# Designing a minibinder against a phage P1-related protein

The target is a phage P1-related protein from bacteria, or possibly one domain of it.

Target sequence: MECKWLPELIPCTNWAEFSTYEQLIYSIFKRDFIDSCPSFESKPVNIRREPKVDNREQAFFHVTSREYKAGEERMPDNKRCERIKWIRAFIEHYDCDPCLCESCEGIKVWEEPKGNNHRILLYFEEEDYVVVLERRDRYVLLITAYYVDYSHTKKNLLKRYNQYNKTRRT

Starting minibinder: QEKLIEFLKEQLKFLEKRAGHSEEFKKFEKAFEPAIKTNDKRSLRFLFNILKQLIEELKEEGYLQ

Every structure and every effect on binding described here comes from computation, not from experiment.

Candidate 1. Introduced into the starting design, D40N+E56F produces a predicted loss in binding. In a binder loop, Asn40 keeps the hydrogen bond that aspartate makes to the target's Ser19. On helix 3, Phe56 rests against the target's Tyr150, which glutamate only grazes. Meanwhile, the binder's Asn49 shifts contacts from the target's Tyr68 and Met75 toward Asp77 and Asn78, a rearrangement that may outweigh the new aromatic contact. The starting design remains the current lead.

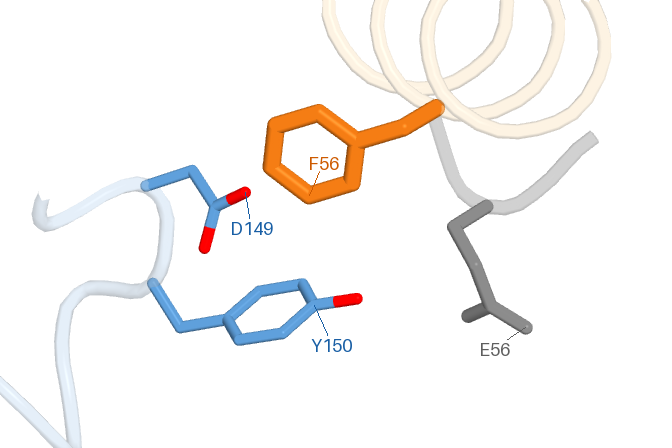
E56F beside the target's Asp149 and Tyr150, with the old side chain in gray, the new one in orange and target residues in blue. Throughout, dashed lines are the polar contacts of just the one model drawn; the discussion ignores those that don't recur across predictions.

Candidate 2. With E24V+K27R, predicted binding improves. Both positions lie on helix 2, by the target's Trp15. Val24 settles against the ring, which glutamate hardly reaches. Arg27 keeps lysine's contact with that tryptophan and adds hydrogen bonds to the target backbone at Cys12 and Thr13. Arginine's broad guanidinium group suits exposed backbone carbonyls, which could explain the gain, although neither replacement is tested alone. The pair is carried forward.

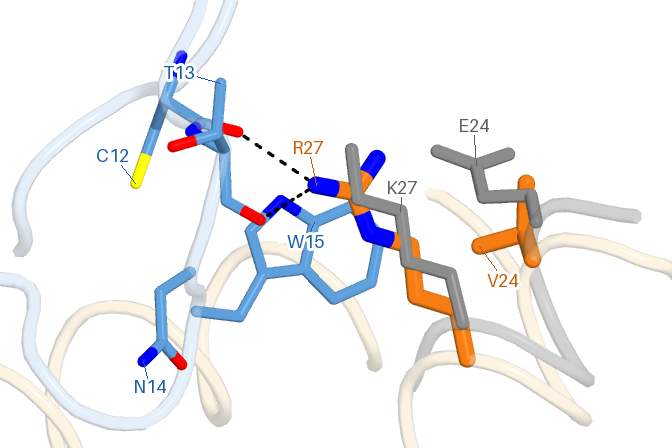
E24V+K27R beside the target's Cys12, Thr13, Asn14 and Trp15.

Candidate 3. When K41L+R42A is modeled, the complex is strongly destabilized. On helix 3, Lys41 only brushes the target's Glu73, and leucine finds no lasting partner. The binder's Arg42 has more to lose: a salt bridge to the target's Glu22 and packing against Phe18 and Pro76. Alanine is too short to fill that space and has no charge, making it the likelier cause. Neither replacement is kept.

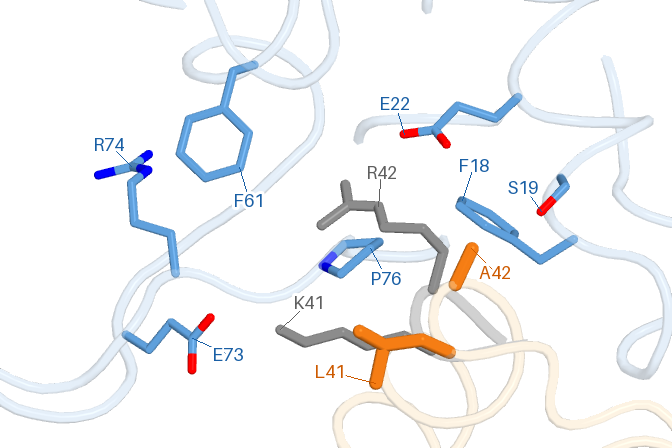
K41L+R42A with the target's Phe18, Glu22, Glu73 and Pro76.

Candidate 4. The prediction for T38G+R45F is unfavorable. On helix 3, Arg45 forms a salt bridge with the target's Glu73 and lies against both it and Met75. Phenylalanine still touches the glutamate but gives up the charge pairing and the methionine contact. Gly38 loses threonine's faint contact with the target's Ala16 and may also loosen helix 2. Either replacement could contribute, and the current lead stands.

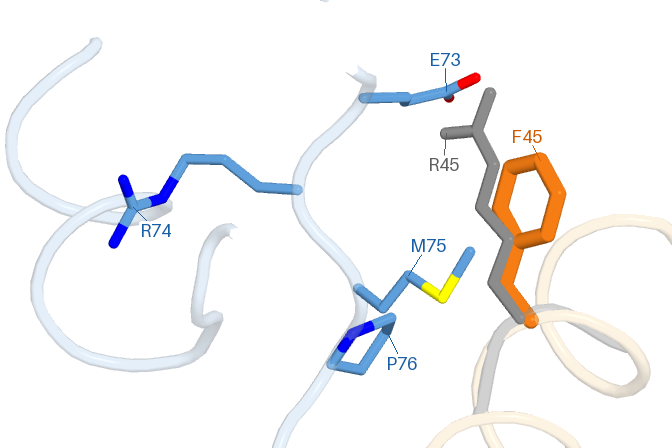
R45F alongside the target's Glu73, Arg74, Met75 and Pro76.

Candidate 5. Introduced into the current lead, R42Y+N49W produces a large loss in predicted binding. The binder cannot be placed reliably, so only the old contacts offer clues. Tyrosine removes the charge that pairs with the target's Glu22. Tryptophan puts a bulky ring on helix 3 where Asn49 hydrogen-bonds to the target's Tyr68, Asp77 and Pro76 backbone, and it plausibly crowds that polar site. The pair is discarded.

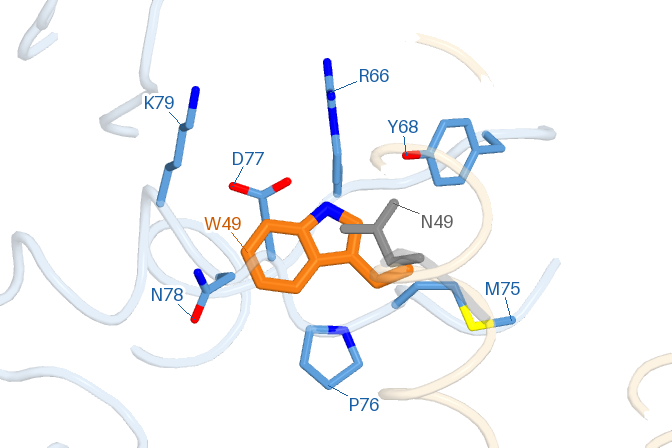
N49W, laid onto the earlier design's pose, among the target's Tyr68, Met75, Pro76 and Asp77.

Candidate 6. With F48V+N49Q, predicted binding suffers badly. On helix 3, Val48 still meets the target's Met75, as phenylalanine does. Gln49 keeps the hydrogen bond to the target's Tyr68 but loses those to Asp77 and the Pro76 backbone. The binder's Arg27, Lys52 and Gln53 also lose contacts. Glutamine's extra length may nudge the binder out of position, though the smaller side chain at 48 could matter too. The current lead is unchanged.

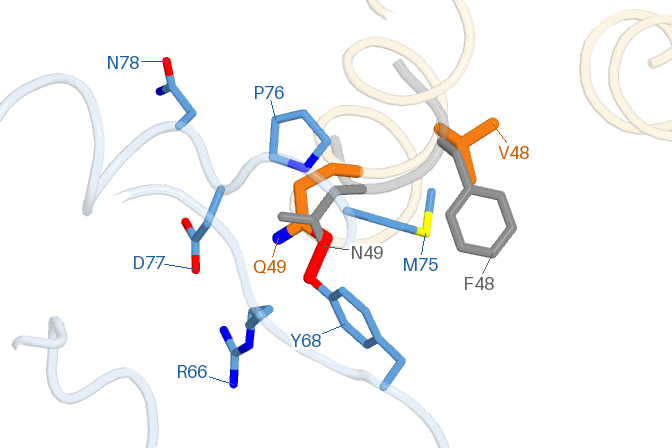
F48V+N49Q near the target's Tyr68, Met75, Pro76 and Asp77.

Candidate 7. When A31I+K52V is modeled, the complex is severely destabilized. No dependable bound arrangement emerges. In the current lead, Ala31 on helix 2 sits against the target's Trp15 and Ala16, while Lys52 on helix 3 lies along the target's Tyr68. Isoleucine may be too large for the first site and valine too short for the second. Both also branch near the backbone, which helices tend to disfavor. Neither is kept.

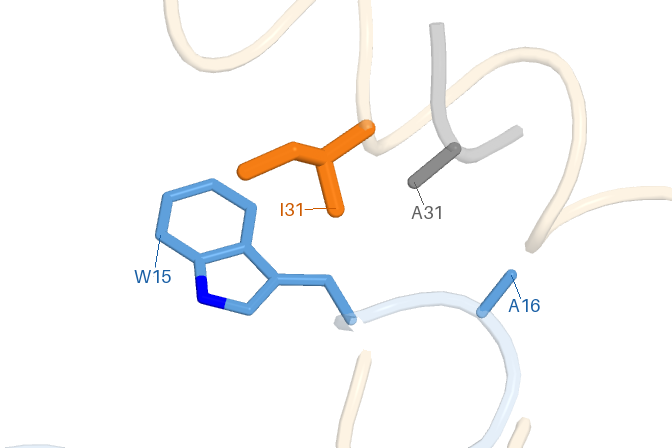
A31I, laid onto the earlier design's pose, beside the target's Trp15 and Ala16.

Candidate 8. K41R+S43F is computed to be highly unfavorable. The model gives no trustworthy placement. On helix 3, Ser43 normally tucks against the target's Ala16 and hydrogen-bonds to the backbone of Ala16 and Phe18. Phenylalanine has no hydroxyl and needs far more room. That seems a likelier explanation than the conservative replacement at binder position 41, which hardly engages the target. Both are dropped.

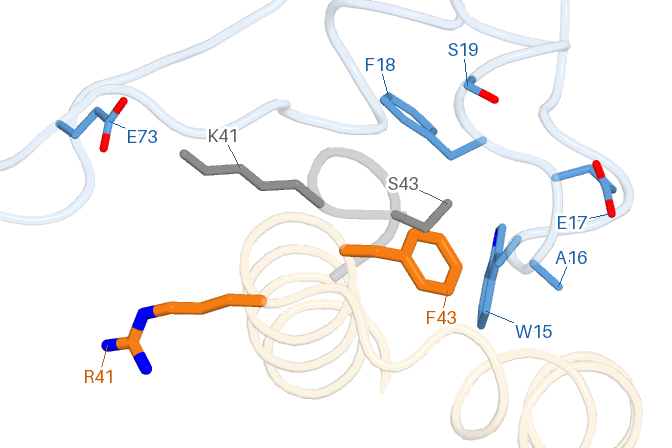
K41R+S43F with the target's Ala16, Phe18, Ser19 and Glu73.

Candidate 9. Introduced alone, N49S produces a predicted gain in binding. Serine retains asparagine's hydrogen bonding to the target's Tyr68 and Pro76 backbone, and its own backbone now bonds to that tyrosine too. It gives up the bond to the target's Asp77 and the packing against Met75 and Pro76. A smaller polar side chain may let helix 3 sit more comfortably against this loop, consistent with the poor showing of the glutamine and tryptophan candidates. Ser49 joins the current lead.

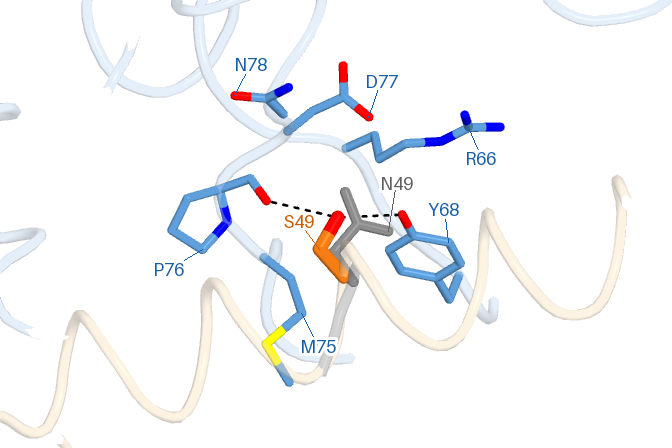
N49S among the target's Tyr68, Met75, Pro76 and Asp77.

Candidate 10. With F46Y+E60D, predicted binding falls sharply. The modeled complex is too uncertain to show new contacts. Both positions are on helix 3, but Glu60 merely skims the target's Tyr150, whereas Phe46 nestles among the target's Cys12, Trp15, Phe18, Pro76 and Asn78. Tyrosine's hydroxyl may find neither room nor a partner in that largely nonpolar pocket, though the pair leaves this unproven. The current lead stays.

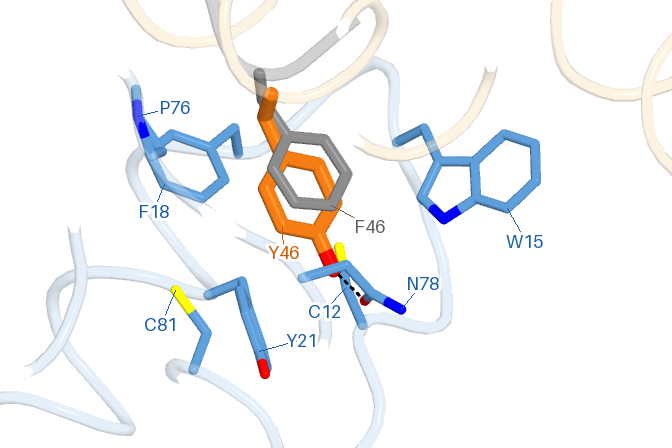
F46Y surrounded by the target's Cys12, Trp15, Phe18, Tyr21, Pro76 and Asn78.

Candidate 11. When R42K is modeled, the complex is destabilized. Lysine preserves the salt bridge to the target's Glu22 and also pairs with Asp54, but it approaches the target's positively charged Arg56 and loses arginine's packing against Pro76. The binder's Asp40 also lets go of the target's Ser19, and Ala35 and Phe46 on the binder each lose some packing. These costs may outweigh the added salt bridge, and the candidate is set aside.

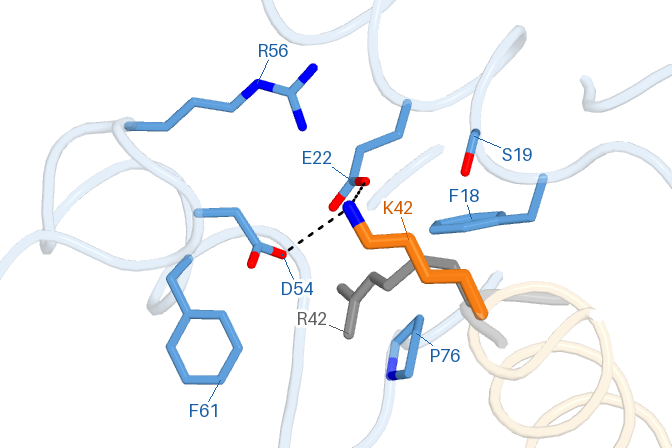
R42K near the target's Glu22, Asp54, Arg56 and Pro76.

Candidate 12. For P34E+R42K, the prediction is favorable. Lys42 trades arginine's contacts just as it does in candidate 11, so the comparison credits P34E, at least alongside this lysine. On helix 2, Glu34 rests against the target's Ala16, which proline scarcely reaches. The binder's Phe46 also gains contact with the target's Tyr21. Glutamate makes no salt bridge to the target, so the benefit may come from closer packing or from relieving the helix of a proline. Both replacements are carried forward.

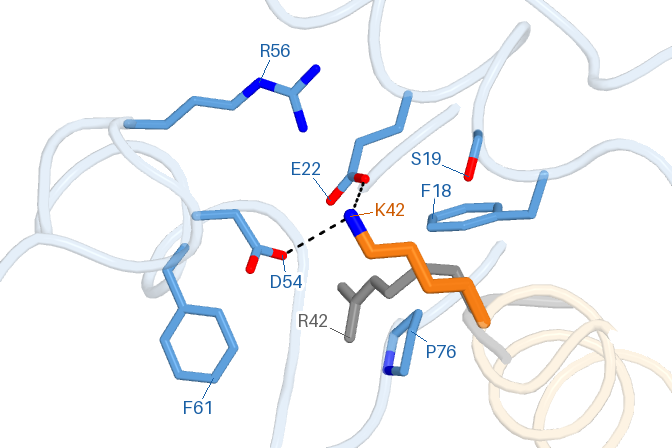
R42K with the target's Phe18, Glu22, Asp54 and Arg56.

Candidate 13. Added to the current lead, V24R+Q53N produces a gain in computed binding. By now the binder's Val24 only grazes the target's Trp15, and arginine does the same. On helix 3, Asn53 keeps glutamine's hydrogen bond to the target's Asn78 and its contact with Lys79, while packing less against the former. The contacts do not explain the improvement. This candidate becomes the current lead.

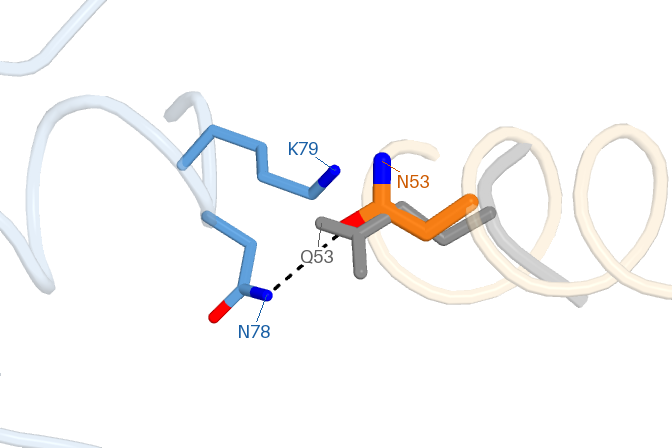
Q53N beside the target's Asn78 and Lys79.

Candidate 14. With A31H+L47E, predicted binding suffers heavily. The binder has no convincing position on the target. In the current lead, Ala31 on helix 2 and Leu47 on helix 3 both press against the target's Trp15. Histidine adds polar bulk, and glutamate puts a charge where a hydrophobic side chain was. Either could spoil the surface that receives the tryptophan, and neither is kept.

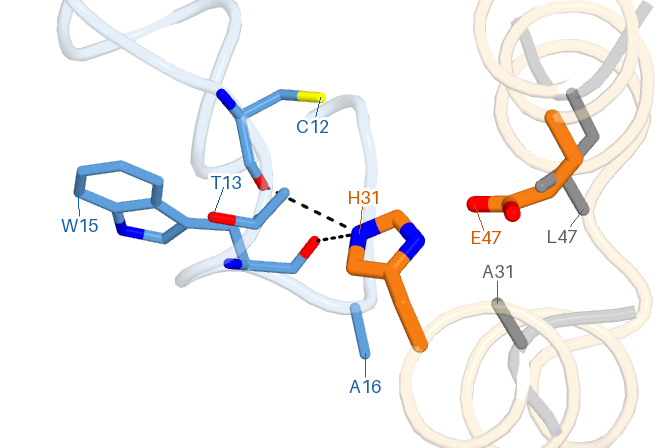
A31H+L47E near the target's Cys12, Thr13, Trp15 and Ala16.

Candidate 15. When F48Y is modeled, the stability of the complex is essentially unaffected. Either ring lies against the target's Tyr68 and Met75. The added hydroxyl appears to be tolerated at this spot on helix 3 without finding a hydrogen-bond partner on the target. The current lead keeps Phe48.

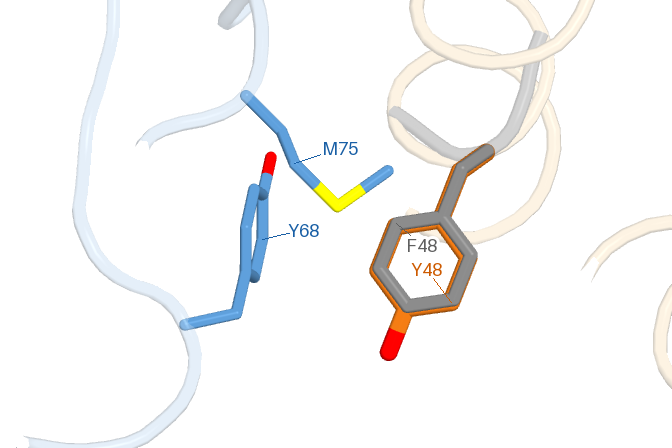
F48Y beside the target's Tyr68 and Met75.

Candidate 16. R24V+K52L has no appreciable predicted effect. Binder position 24 stays at the fringe of the target's Trp15 with either side chain. Leu52 leans on the target's Tyr68 as lysine does, suggesting that this contact depends on a stretch of hydrocarbon more than on charge, although opposing effects could be canceling. Neither replacement is adopted.

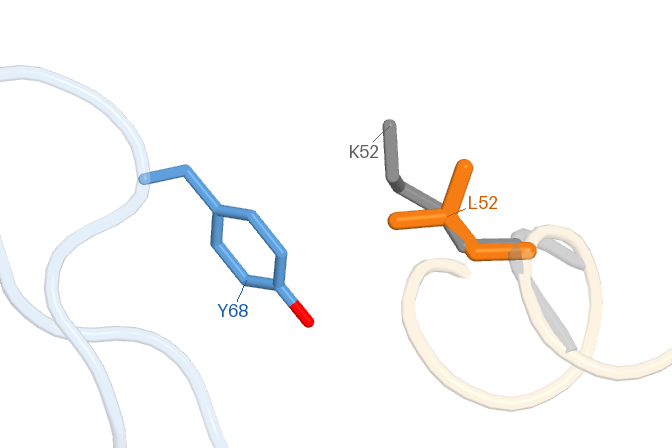
K52L next to the target's Tyr68.

The best design overall is candidate 13, which carries E24R+K27R+P34E+R42K+N49S+Q53N relative to the start. It is predicted to bind far better than the starting design, and its interface is modeled with confidence.

Final sequence: QEKLIEFLKEQLKFLEKRAGHSERFKRFEKAFEEAIKTNDKKSLRFLFSILKNLIEELKEEGYLQ

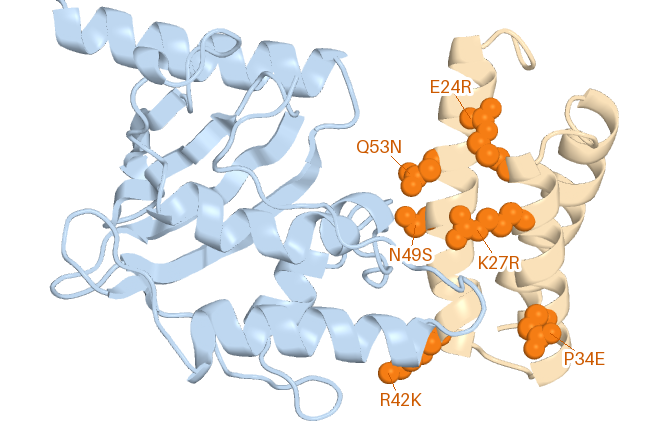
The whole final complex, with the target in pale blue, the binder in pale orange and side chains that differ from the start as orange spheres.

The predictions favor a binder with a snug, nonpolar center. Its Phe46 fills the pocket lined by the target's Cys12, Trp15, Phe18, Tyr21, Pro76 and Asn78, while its Ala31, Leu47 and Ile50 cradle the tryptophan. On helix 2, Arg27 both covers that ring and bonds to the neighboring target backbone, and glutamate is preferred to proline at 34. Beside the target's Tyr68, the binder has more latitude: position 48 accepts phenylalanine or tyrosine, and 52 appears to accept lysine or leucine.

Where helix 3 approaches the target's backbone, the predictions favor small polar side chains. In the final model, Ser43 bonds to the target backbone at Ala16 and Phe18, and Ser49 has shifted to the target backbone at Asn78, a residue that the binder's Asn53 also hydrogen-bonds. Binder positions 42 and 45 call for positive charges to meet the target's Glu22 and Glu73. At 42, arginine does better than lysine in the only direct comparison, even though the final design carries lysine.

The models argue against adding bulk at binder positions 31, 43 and 49, adding polarity at 46 and 47, and removing the charge at 42 or 45. Those warnings come from paired replacements, so each is an inference from the contacts involved.